Target, a bacterial acyl-CoA dehydrogenase/oxidase C-terminal domain-containing protein: MVSFDFNRAFIALCAVGAALQSLEETVEYTKTRQAFGRPLAKFEGVSFQVAEHLTVLEGARLIAYKCLWLKDQGLPHTKESAMSKWLGPKAAVEAIHACLILHGHYGYNQESPLEQRMRDVIGLEIGDGPPEIMKGIVAREVYGREFMSYR

Starting design, a 69-residue minibinder: MDIAKMTDEELEALAKELVAEFKRRGISPLGMVAAFRRANRGAPPPSKIKTVRKMAKLMDFVEAEAKRQ

Folding the sequences together gives this model.
Amino acid sequence: MVSFDFNRAFIALCAVGAALQSLEETVEYTKTRQAFGRPLAKFEGVSFQVAEHLTVLEGARLIAYKCLWLKDQGLPHTKESAMSKWLGPKAAVEAIHACLILHGHYGYNQESPLEQRMRDVIGLEIGDGPPEIMKGIVAREVYGREFMSYR
Amino acid sequence: MDIAKMTDEELEALAKELVAEFKRRGISPLGMVAAFRRANRGAPPPSKIKTVRKMAKLMDFVEAEAKRQ
């Protein structure tokens, strides 16, 4: 049985990519879909969500690349690996959820790639080192074993 | 496992295992190919990260395997 433990940054990039594609599709949707006689994109409650999610996803993507670059250089990358694995899928779940909400309020949905992407990124988040374990690794790299949480 | 050091044959074998595992978990293999490629579009030069190049080649094999099934 193959585990995804072969590369946590790979998992992060997959999750981030699913979310970036979802946001791109949602941006185009908000340019044409209207509420109150205006495209959704003209409401700050819509466009600021997009801006926030893109910002976090870009951060997660760069952490994953930093991890892989350090690995290529033969440098320690345990911290970046754990950072990317918990943040990438989490950020992706939140971004895709926002996309689903925006589409659902205005009567869309169904099959959509968004629903499969959501299942996919939740699976990436839970599997192969859930968030609590990843955060424990990051904390260990910061505090050292002397200050590890007990039990 | 060090994917950066894998031969094409090793990458193809890994791709078959990944497709099976994605399907077992209910994760779309073609969806993951598209997602990985999207993550690398317009990014800082991922072509200078050897492991990313190998992962891109791995995704080519994943796509081929997923389409055979």

The site is mostly helical. Target F10, L13, C14, G17 and A18 form a largely nonpolar surface under the binder's second helix. To one side lie target Y65, L68 and W69; to the other, Q116, D120 and G123 meet the binder loop between helices 1 and 2. The target's N-terminal F4 and F6 rest against helix 1, and the charged E24, R61, K71, D72 and D128 offer polar partners.

The structures are computed, and every effect on binding is a call made from how a prediction model rates the interface, with nothing measured. Each variant is built on the working design, meaning the best one so far, and compared with it.

The first variant, N40L, ranks higher than the start. At the end of binder helix 2, the asparagine hydrogen-bonds to target Y65, whereas leucine lies against that tyrosine. An aromatic ring offers a broad nonpolar surface, so covering it may be worth more than a hydrogen bond that water can also supply. Binder I27 and M32 also gain contact with target L124, and binder R25 bonds to the backbone of target G123, while binder V52 leaves Y65. N40L goes into the working design.

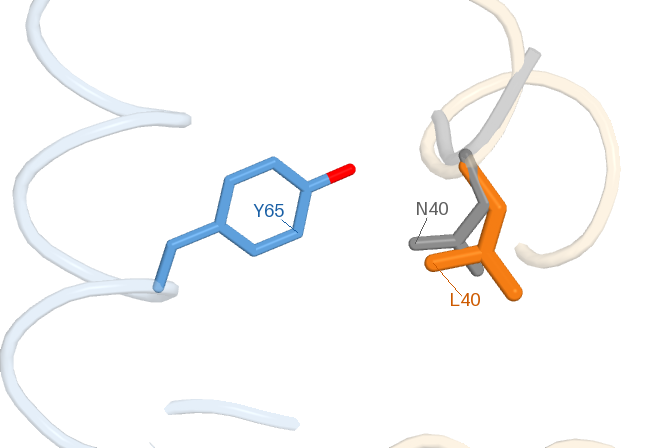
N40L beside target Y65, with the old side chain in gray, the new one in orange and target residues in blue. Only one of the repeated predictions is pictured each time, with dashes for its possible hydrogen bonds; only those that persist from model to model count as bonds in the text.

S28D/R41F ranks far lower. In the loop after helix 1, D28 keeps the serine's contact with target Q116 and its backbone hydrogen bond to target D120, but puts a negative charge near that aspartate. In the loop after helix 2, F41 keeps the backbone bond to target R61 and gives up the arginine's salt bridge with target E24. Charge repulsion and the lost ion pair are both plausible costs, and the paired swaps don't separate them.

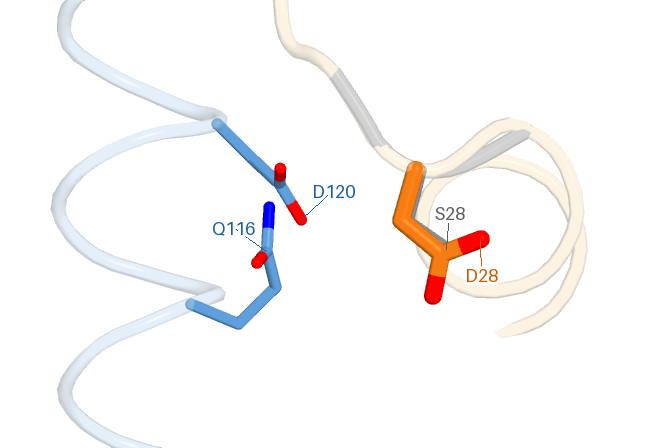
The S28D swap with target Q116 and D120.

With L18V, the ranking barely moves. The helix 1 leucine reaches target F4, F6 and F10, while the shorter valine reaches only F4. The model apparently tolerates less coverage of these rings from this position, and the working design keeps leucine.

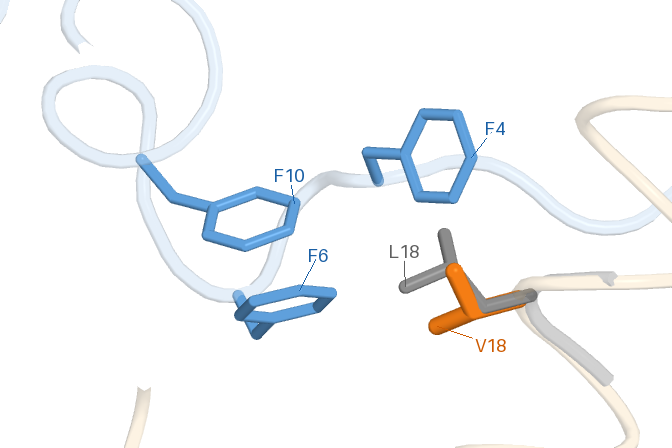
L18V with target F4, F6 and F10.

S28N also ranks about level. Asparagine touches target Q116 and makes the backbone bond to target D120 just as serine does, and a main-chain bond needs no particular side chain. Since asparagine is close to aspartate in size, bulk at 28 is an unlikely reason for the S28D/R41F drop. The added charge and the swap at 41 both remain candidates.

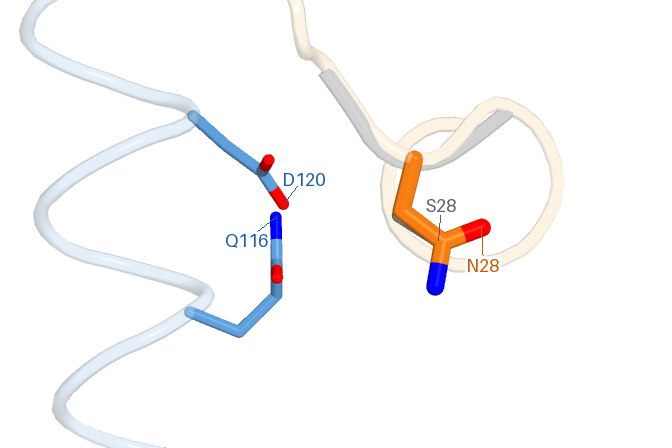
S28N with target Q116 and D120.

I27T ranks lower. This loop isoleucine spans target D120, G123 and L124, but the smaller, more polar threonine touches only D120. The neighbors lose hold too: binder R25 and G26 drop their hydrogen bonds to target G123 and Q116, and binder M32 parts from L124. A new bond from binder R38 to target Q21 evidently doesn't compensate. The likely reading is that the isoleucine's hydrophobic bulk seats the whole loop.

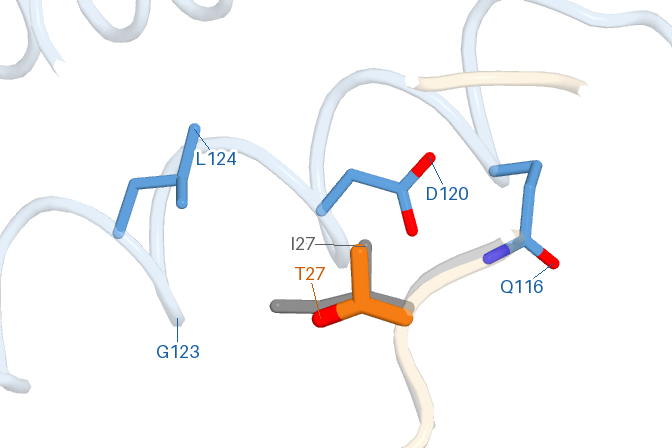
I27T with target Q116, D120, G123 and L124.

The double swap M32L/F36V lands far lower in the ranking. Both positions are on the face of helix 2 that meets the target. Leucine at 32 keeps target C14 and L124 but loses D120, and valine at 36 keeps target F10 and C14 but loses L13. Binder A35 and R38 also lose contact with target C14 and G17, respectively. Shorter, branched side chains probably leave this central surface poorly filled, though neither swap can be blamed individually.

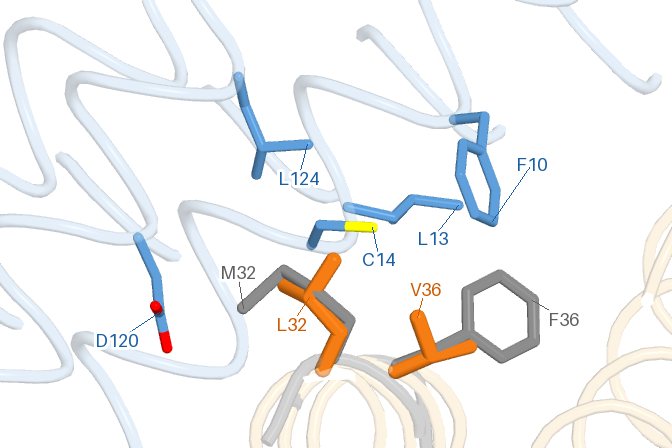
M32L/F36V with target F10, L13, C14, D120 and L124.

D2E leaves the ranking essentially unchanged. Near the binder's N-terminus, aspartate forms a salt bridge with target K71, while the longer glutamate only grazes the lysine. That suggests this peripheral ion pair contributes little.

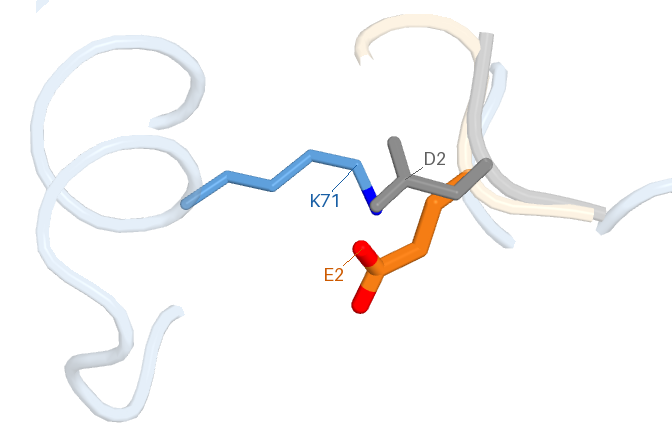
D2E with target K71.

V33Y comes out about even with the working design. Although position 33 is in helix 2, neither valine nor tyrosine makes lasting contact with the target, so the added ring has nothing there to cover.

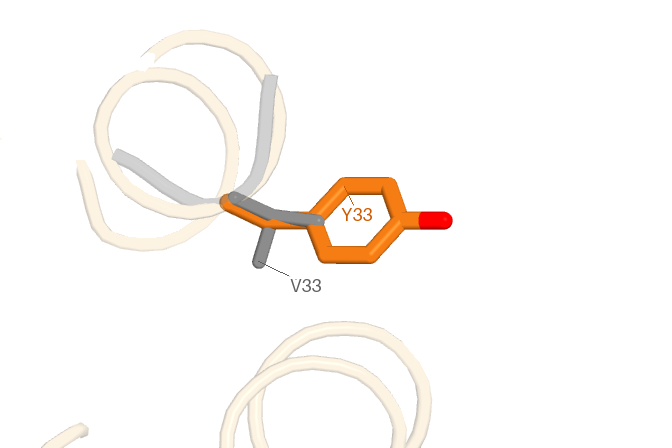
V33Y, with no target residue near enough to be drawn.

For E17Y, the ranking is again much the same. The helix 1 glutamate only brushes target M1 and V2. Tyrosine rests on V2 and hydrogen-bonds to the backbone of target S3, and binder L14 picks up target F6. Chain ends are often mobile, which may be why these extra contacts earn nothing. The swap is not kept.

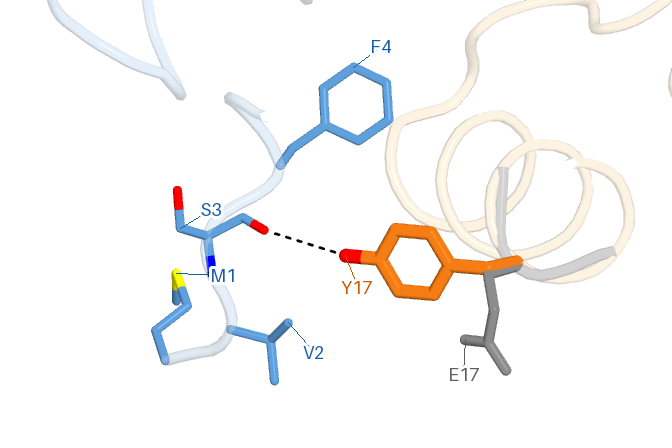
E17Y with target M1, V2, S3 and F4.

A43S ranks higher. In the loop after helix 2, alanine hardly reaches target R61, whereas the serine residue hydrogen-bonds to it through the binder backbone. Binder P44 gains contact with target L62, and binder R38 no longer sits close to the like charge of R61, although L40 loses its contact with target Y65. Because the new bond uses the main chain, the benefit may come from how serine settles the loop. The working design is now N40L/A43S.

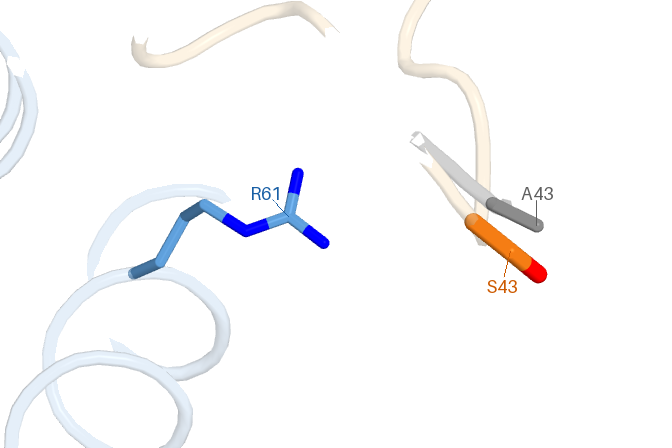
A43S with target R61.

R25D ranks about the same as that design. At the end of helix 1, arginine touches target F4, bonds to the backbone of target G123 and forms a salt bridge with target D128. Aspartate keeps none of this. Binder L40 and P44 gain contact with target Y65, which might offset the loss, but the contacts don't clearly explain why reversing the charge costs so little. Arginine stays.

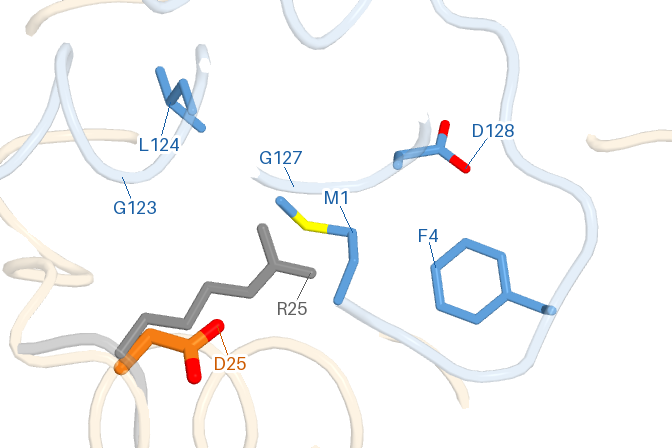
R25D with target M1, F4, G123, L124, G127 and D128.

A35M sends the ranking lower. The helix 2 alanine fits against target C14, G17 and A18; methionine keeps C14 and A18 but loses G17. Binder R25 and I27 also lose target G123, and binder G26 loses its bond to target Q116. Glycine and alanine on a target helix let another helix approach closely, so a long side chain here probably props the two apart and disturbs the nearby loop.

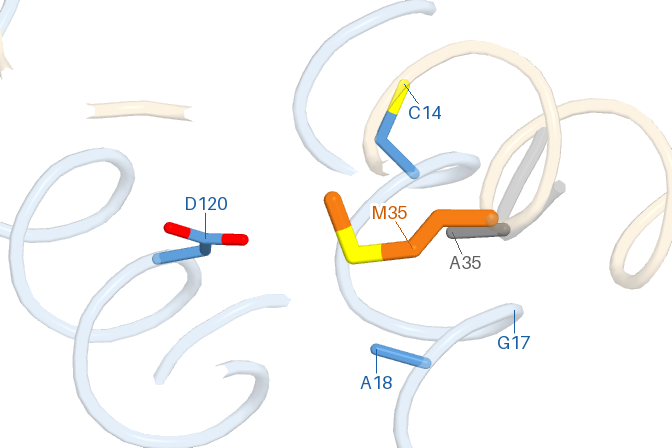
A35M with target C14, G17, A18 and D120.

P45E/P46A ranks higher. Both swaps are in the short third helix. P45 has no lasting target contact, while E45 lies against target Y65, and A46 keeps the Y65 contact that proline made. Binder L40 returns to that ring, and S43 now bonds to target R61 through its side chain instead of its backbone. On the other hand, binder P44 leaves target L62, and binder R38 is near R61 again. Removing consecutive prolines may let the segment fit around Y65 more easily, but the credit belongs to the pair. Both swaps join the working design.

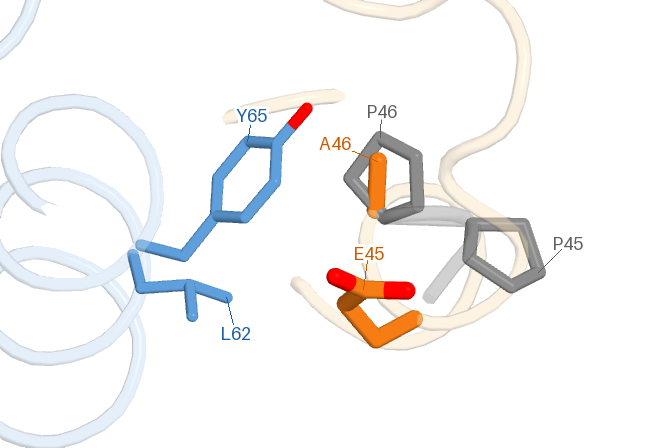
P45E/P46A with target L62 and Y65.

A39V makes no real difference to the ranking. This helix 2 alanine touches target L13 and makes backbone hydrogen bonds to target R61 and Y65. Valine preserves those and adds contact with target V16, G17 and R61, while binder R38 loses G17. There seems to be room for a slightly larger side chain, with no net reward for it, so alanine remains.

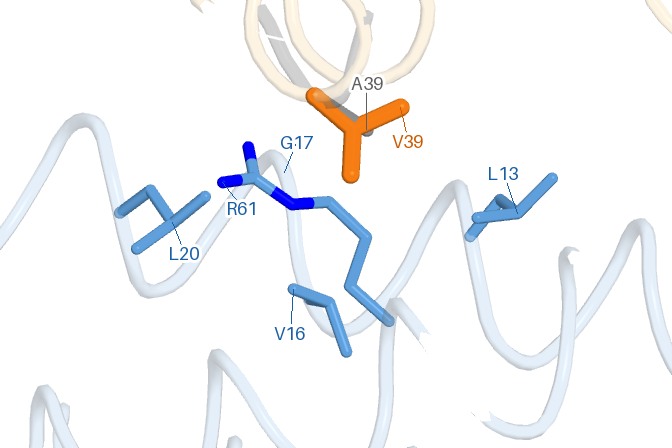
A39V with target L13, V16, G17, L20 and R61.

D2S ranks on a par with the working design. Serine removes the binder's charge and scarcely touches target K71. Together with D2E, this suggests the salt bridge is dispensable.

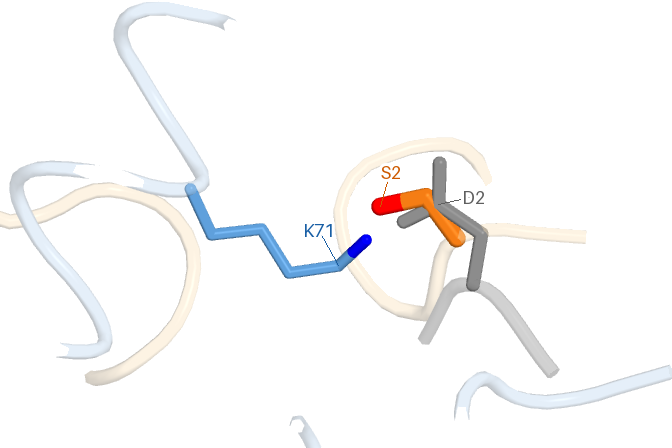
D2S with target K71.

I3F also holds level. In the binder's N-terminal loop, isoleucine has no stable target contact, and phenylalanine reaches target F6. Meanwhile binder D2 loses its salt bridge with target K71 and binder L18 loses target F10. The new aromatic contact looks like an even trade at the edge of the site, and it is not carried forward.

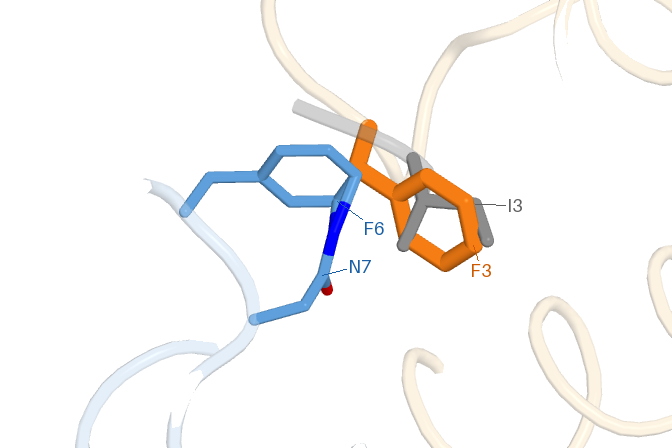
I3F with target F6 and N7.

The best design overall is N40L/A43S/P45E/P46A, which ranks far higher than the start and has a confidently predicted interface: MDIAKMTDEELEALAKELVAEFKRRGISPLGMVAAFRRALRGSPEASKIKTVRKMAKLMDFVEAEAKRQ

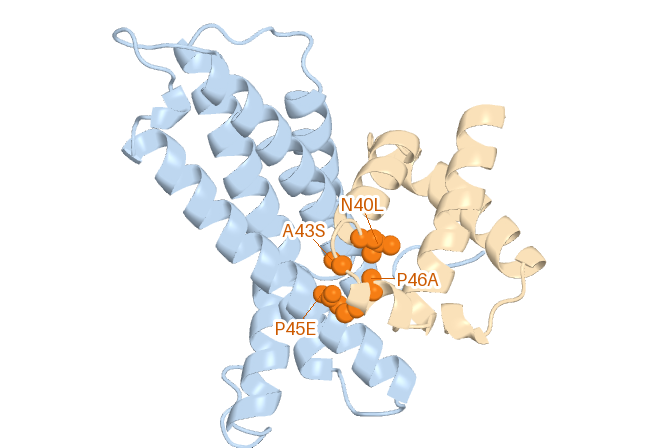
The final complex, with the target in pale blue, the binder in pale orange and the side chains that differ from the start as orange spheres.

The predictions favor a close fit of binder helix 2 to the target surface from F10 to A18. That means a small residue at 35, alanine or valine at 39, and the large hydrophobic pair M32 and F36. Next to it, I27 supplies nonpolar bulk against target G123 and L124, and position 28 accepts neutral serine or asparagine near target D120. Binder R38 and R41 pair with target E24. Binder I49, V52, M55 and M59 cover the stretch formed by target Y65, L68, W69 and F10, and K50 and T51 bond to target D72, though none of these last six was varied.

All the predicted gains come from the binder segment facing target R61 and Y65: leucine at 40 against the ring, serine at 43 as a hydrogen-bonding partner, and glutamate and alanine together in place of the prolines at 45 and 46. The predictions disfavor a smaller polar residue at 27, a long one at 35, shrinking 32 and 36 together, and combining an acid at 28 with loss of the arginine at 41. They are largely indifferent to the swaps tried at 2, 3, 17, 18, 25 and 33, so extra contacts with the target's N-terminal tail appear to offer little.